Researcher: What is the target, and where does the nanobody sit on it? Here are the sequences.

Target: MTKKELHIIALSASESSPENYALILEEPQSKVRVPIIIGAFEAQSIAVYFERMKIARPLTYDLFKNTIESLNATVKEVVIHNLIDNVFHAWLIIENNNKEAIKIDARASDAIAIGIRFDAPVFIYDFVLDEASVAESEKRLSLLRGSLAHYSDEALEDLLEDLLRKEDYESAARIRDMIEKRRSRQR

Starting nanobody: QVQLQESGGGSVQAGGSLKLSCAASGRTFSIVQIGWFRQAPGQDREFVATIMSNGYAYYADSVKGRFTISRDNAKNTGYLQMNSLKPEDTAVYYCAALVLLRDGDPNLRDYWGQGTQVTVSS

Modeller: It is a BFN domain-containing protein from Chitinophagaceae. The site spans target strand residues such as I9, L11, Y21 and R33, a helical stretch from A43 to E51, and loop residues including M53 and I55. Numbering runs sequentially along each chain, not by an antibody scheme. All structures and binding effects here come from computation rather than measurement.

Researcher: The first round swaps D to Q at position 110, in the binder's CDR3. What happens?

Modeller: Predicted affinity is higher, so this becomes the reference, the design that further swaps build on and are compared with. Both side chains rest against target A13, while binder L108 loses its contact with target A47. Shedding the negative charge may help, but the contacts don't explain the gain.

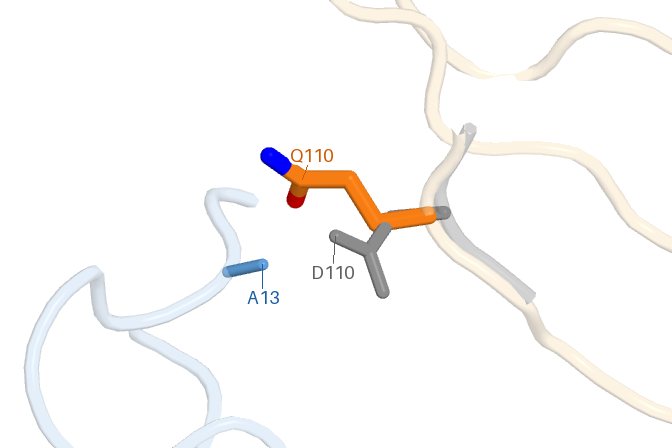
D to Q at position 110 beside target A13, with the old side chain gray, the new one orange and the target's residues blue. Here and below, any dashes link polar atoms that lie close in one sampled model; the discussion ignores those that don't recur across predictions.

Researcher: What about Y to K at position 58 in CDR2, together with L to V at position 98 in CDR3?

Modeller: The pair lowers predicted affinity and is dropped. Binder Y58 lies against target R33; lysine keeps that contact and reaches target I9, but brings a positive charge close to the arginine. Binder L98 sits against target L11 and Y21, which the shorter valine only grazes. Repulsion, looser packing or both could be responsible.

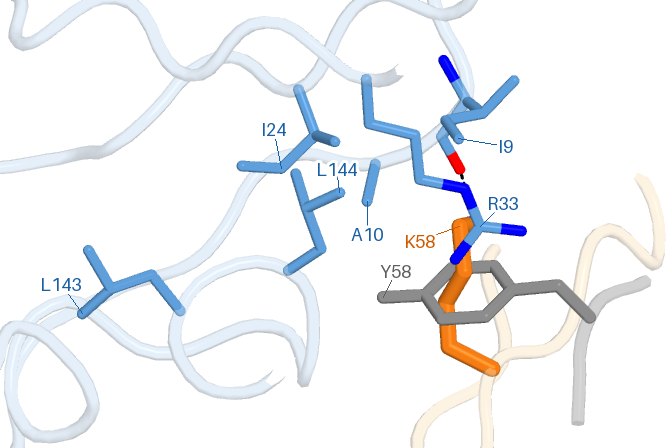
Y to K at position 58, with target I9, A10 and R33.

Researcher: And M to E at position 52, in CDR2?

Modeller: Predicted affinity is lower, so methionine stays. It touches target I9, A10 and F50, whereas glutamate keeps only A10. Binder Q33 also loses its hydrogen bond to the backbone of target L11. A carboxylate probably suits this nonpolar patch poorly.

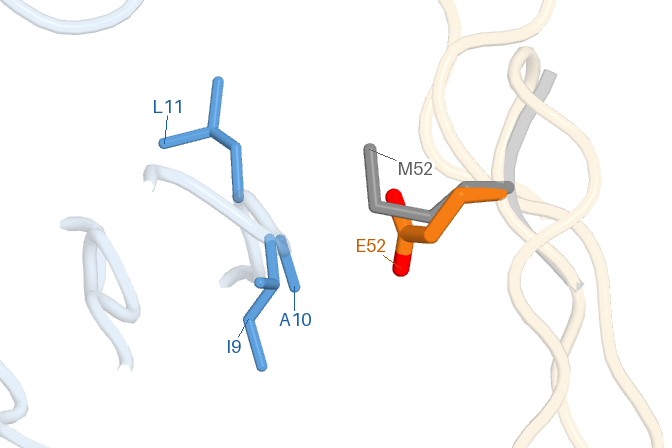
M to E at position 52 near target I9, A10 and L11, with the old binder laid onto the new pose.

Researcher: How does P to Y at position 106, in CDR3, fare?

Modeller: It falls below the reference in predicted affinity. Proline nestles against target Q44, V48 and I55, and its backbone hydrogen-bonds to Q44. Tyrosine keeps I55 but trades the rest for target M53 and a hydrogen bond to the backbone of target K54. Proline's rigid ring may hold the loop against the helix.

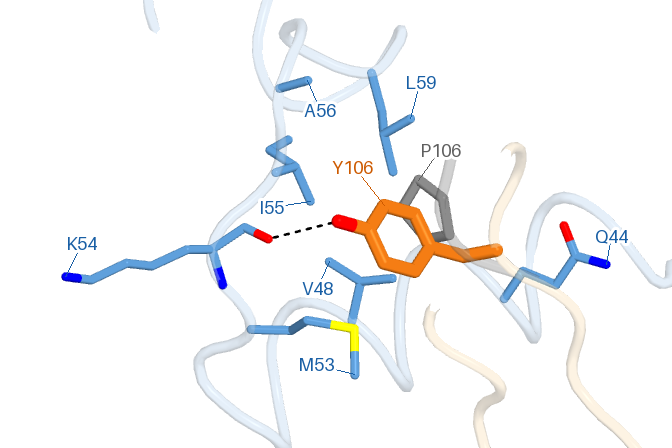
P to Y at position 106, with target Q44, V48, M53, K54 and I55.

Researcher: Back at position 110, what does Q to I do?

Modeller: Predicted affinity goes down, and glutamine is kept. Isoleucine also touches target A13, so the contacts offer no clear cause. Since glutamine beats both aspartate and isoleucine, a neutral, polar side chain may fit best.

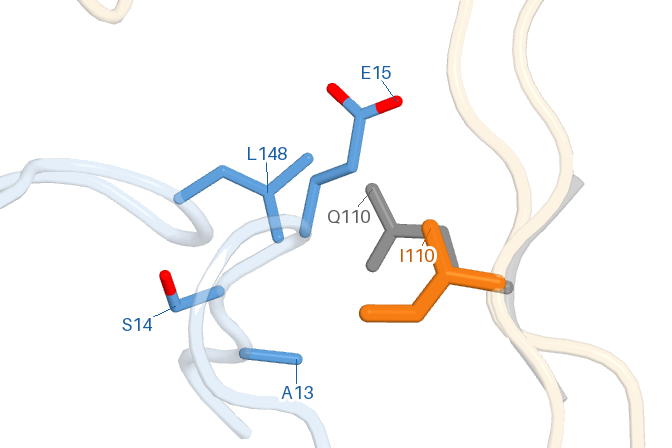
Q to I at position 110, with target A13, S14 and E15.

Researcher: What comes of L to K at position 108, in CDR3?

Modeller: Much lower predicted affinity. Leucine tucks against target Y21, A43 and Q44, bridging strand and helix. With lysine the binder cannot be placed reliably, so its new contacts are unknown. Burying a charge there is plausibly costly.

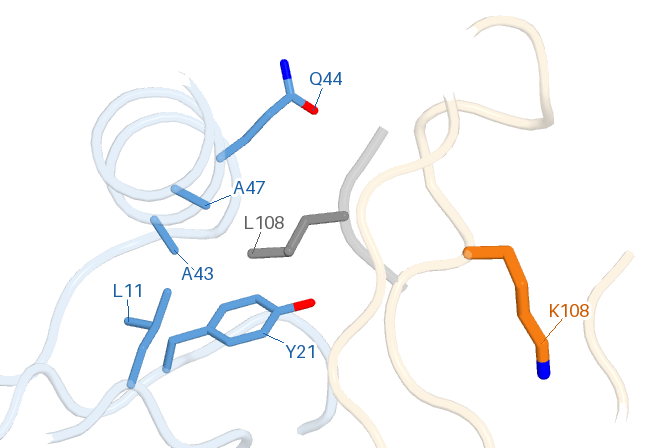
L to K at position 108, overlaid on the reference pose, with target Y21, A43 and Q44.

Researcher: And L to N at position 100, in the same loop?

Modeller: Predicted affinity drops steeply. Leucine covers target A47, V48, E51 and M53, and no dependable pose emerges with asparagine. A small polar amide probably cannot replace leucine on this largely hydrophobic surface.

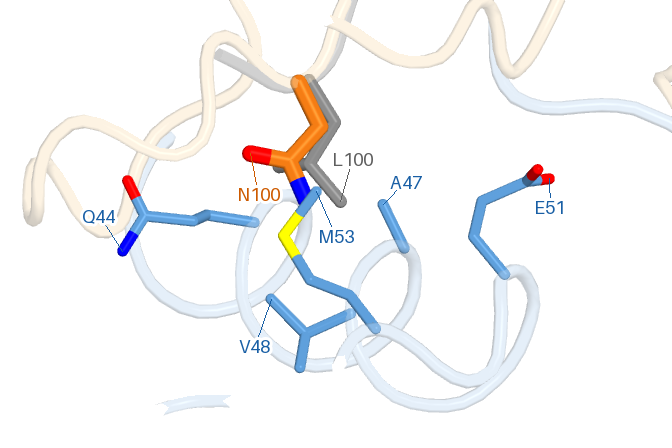
L to N at position 100, overlaid on the reference pose, with target A47, V48, E51 and M53.

Researcher: What does S to N at position 53, in CDR2, give?

Modeller: A far lower predicted affinity. Serine hydrogen-bonds to target E51, while the asparagine variant's placement is uncertain. Asparagine can donate hydrogen bonds too, so its extra bulk or different geometry is the likelier problem.

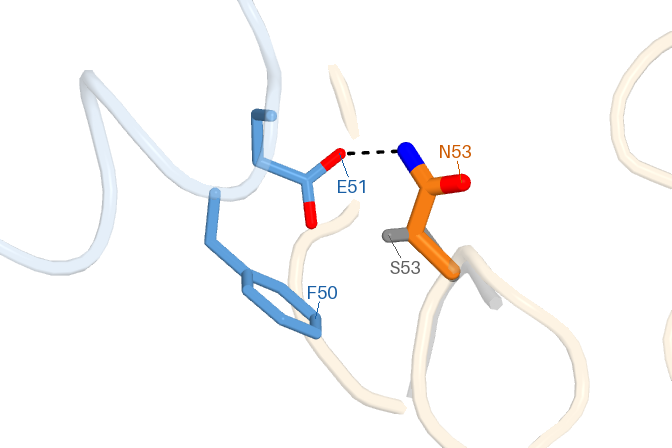
S to N at position 53, with target F50 and E51.

Researcher: How about L to F at position 108?

Modeller: That leaves predicted affinity far below the reference. Leucine's fit against target Y21, A43 and Q44 gives way to no trustworthy arrangement. Phenylalanine is also hydrophobic, which suggests that size and shape matter here.

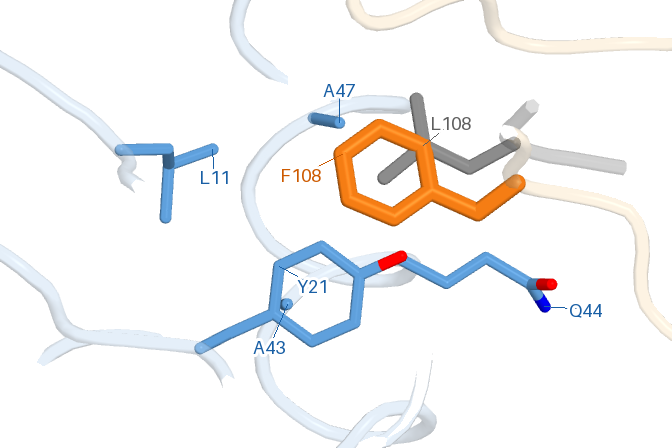
L to F at position 108, with target L11, Y21, A43, Q44 and A47.

Researcher: What follows from Y to D at position 56, in CDR2?

Modeller: Lower predicted affinity, so the swap is discarded. Tyrosine leans on target I9, whereas aspartate finds no lasting contact and the binder shifts. A short, charged side chain seems a poor partner for that isoleucine.

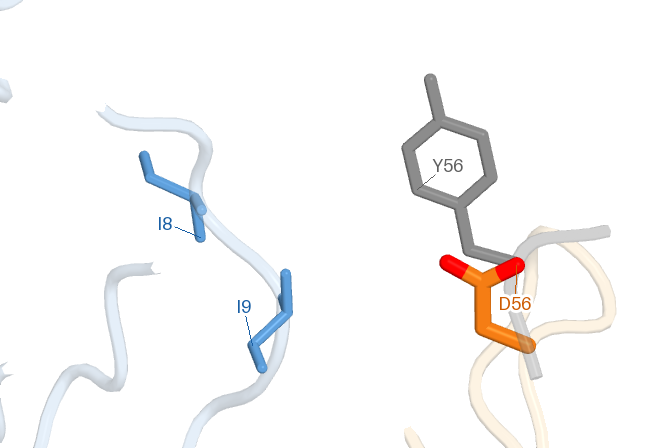
Y to D at position 56, with target I8 and I9.

Researcher: And nearby, N to D at position 54?

Modeller: Predicted affinity is essentially unchanged, and the reference keeps asparagine. Either residue touches target F50, although the pose moves and binder L108 regains target A47. Their similar shapes may explain the tolerance.

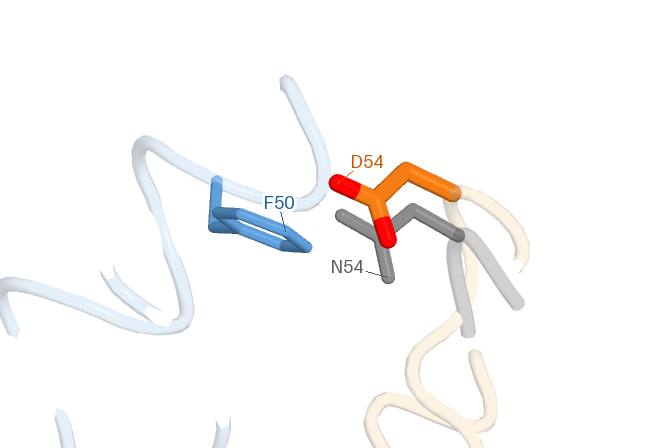
N to D at position 54, with target F50.

Researcher: This round pairs L to E at position 100 with L to V at position 101, both in CDR3. What is the result?

Modeller: Together they send predicted affinity sharply lower, with no reliable pose. Binder L101 only brushes target M53, while L100 lies across the target helix. I suspect the glutamate, given the asparagine result and the nearby negative charge of target E51, but neither swap is isolated.

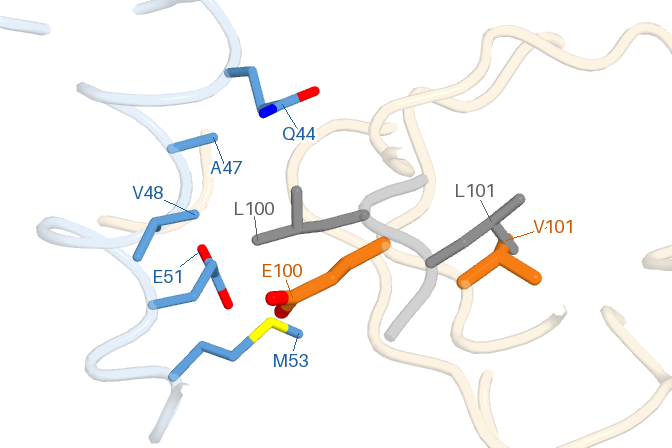
L to E at position 100 and L to V at position 101, overlaid on the reference pose, with target A47, V48, E51 and M53.

Researcher: What about L to D at position 108?

Modeller: Predicted affinity is much lower, and leucine stays. The variant has no settled placement to compare with leucine's against target Y21, A43 and Q44. With positive, negative and aromatic replacements all faring badly, this spot appears to need a medium-sized aliphatic side chain.

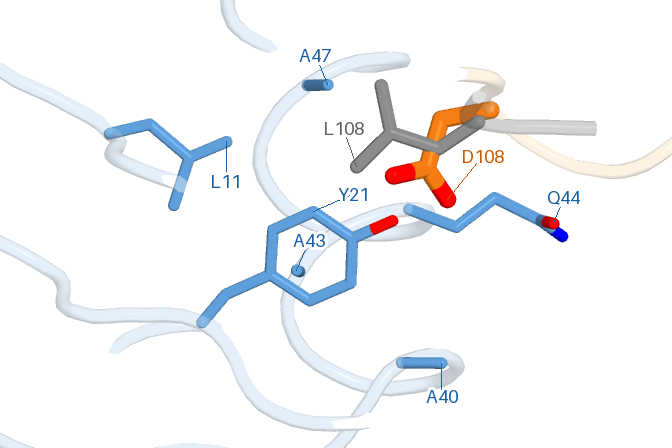
L to D at position 108, overlaid on the reference pose, with target Y21, A43 and Q44.

Researcher: How does Y to L at position 58 turn out?

Modeller: It raises predicted affinity and joins Q110 in the reference. Leucine lies against target R33 as tyrosine does, and binder Y56 now touches and hydrogen-bonds to target H7. A smaller side chain, without lysine's charge, may let CDR2 settle more comfortably.

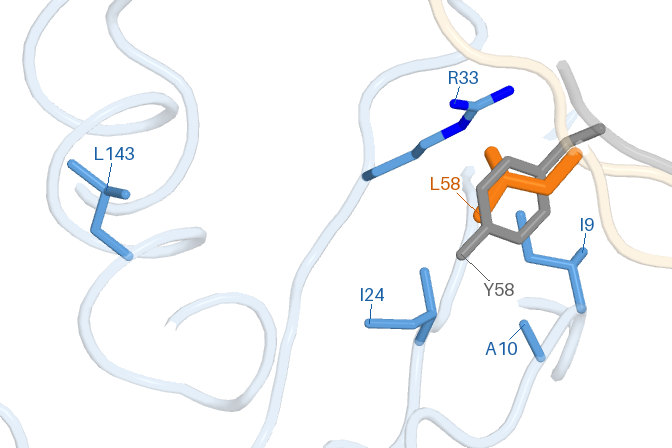
Y to L at position 58, with target I9, A10 and R33.

Researcher: And Y to S at position 56, combined with D to G at position 105 in CDR3?

Modeller: Predicted affinity is higher, and both swaps are kept. Serine holds on to target I9, unlike aspartate earlier, but gives up tyrosine's contacts with target H7. Binder position 105 has no consistent target contact before or after. Elsewhere, binder Q33 and W112 stop packing against target A10 and E15, respectively. These losses don't account for the gain. Glycine removes a charge and adds flexibility, which might help, but neither swap can take the credit alone.

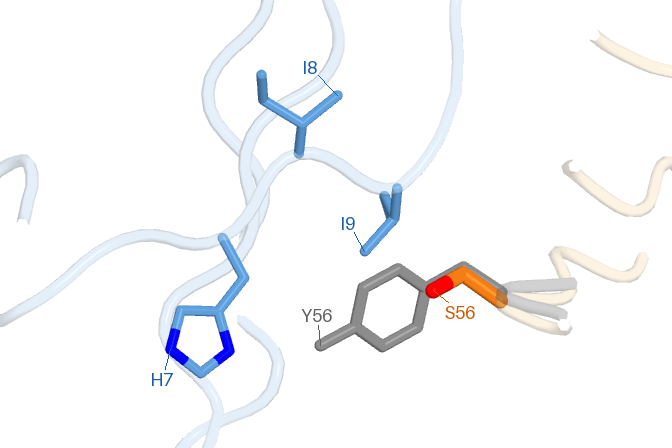
Y to S at position 56, with target H7, I8 and I9.

Researcher: Which design is best overall?

Modeller: The one carrying Y to S at position 56, Y to L at position 58, D to G at position 105 and D to Q at position 110. Its predicted affinity is far higher than the starting design's, with moderate confidence in the modelled interface.

Final nanobody: QVQLQESGGGSVQAGGSLKLSCAASGRTFSIVQIGWFRQAPGQDREFVATIMSNGSALYADSVKGRFTISRDNAKNTGYLQMNSLKPEDTAVYYCAALVLLRDGGPNLRQYWGQGTQVTVSS

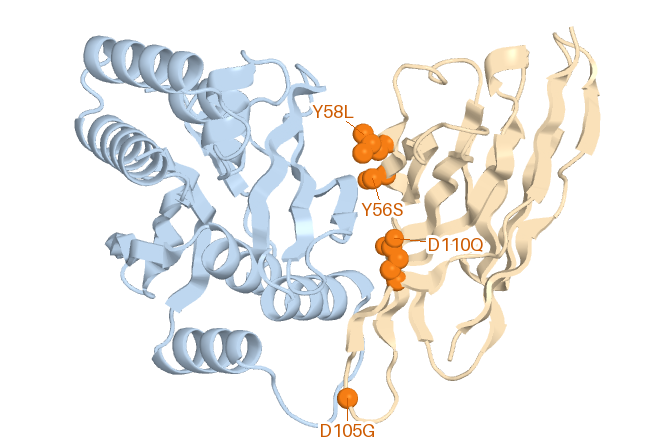
The whole final complex, with the target pale blue, the binder pale orange and side chains that differ from the start as orange spheres.

Researcher: So what does this target want from a binder?

Modeller: The predictions favor well-fitted nonpolar side chains at the core: binder L100 and P106 on the target helix and adjoining loop, L108 between target Y21 and the helix, and M52 against target I9, A10 and F50. They also favor a small hydrogen-bond donor, binder S53, facing target E51.

Around that core they prefer uncharged binder residues: L58 beside target R33, Q110 beside target A13, and S56 with G105 as a pair. They argue against charge at binder position 108, glutamate at 52, polar residues at 100, aspartate at 56, asparagine at 53, and aromatic rings at 106 or 108.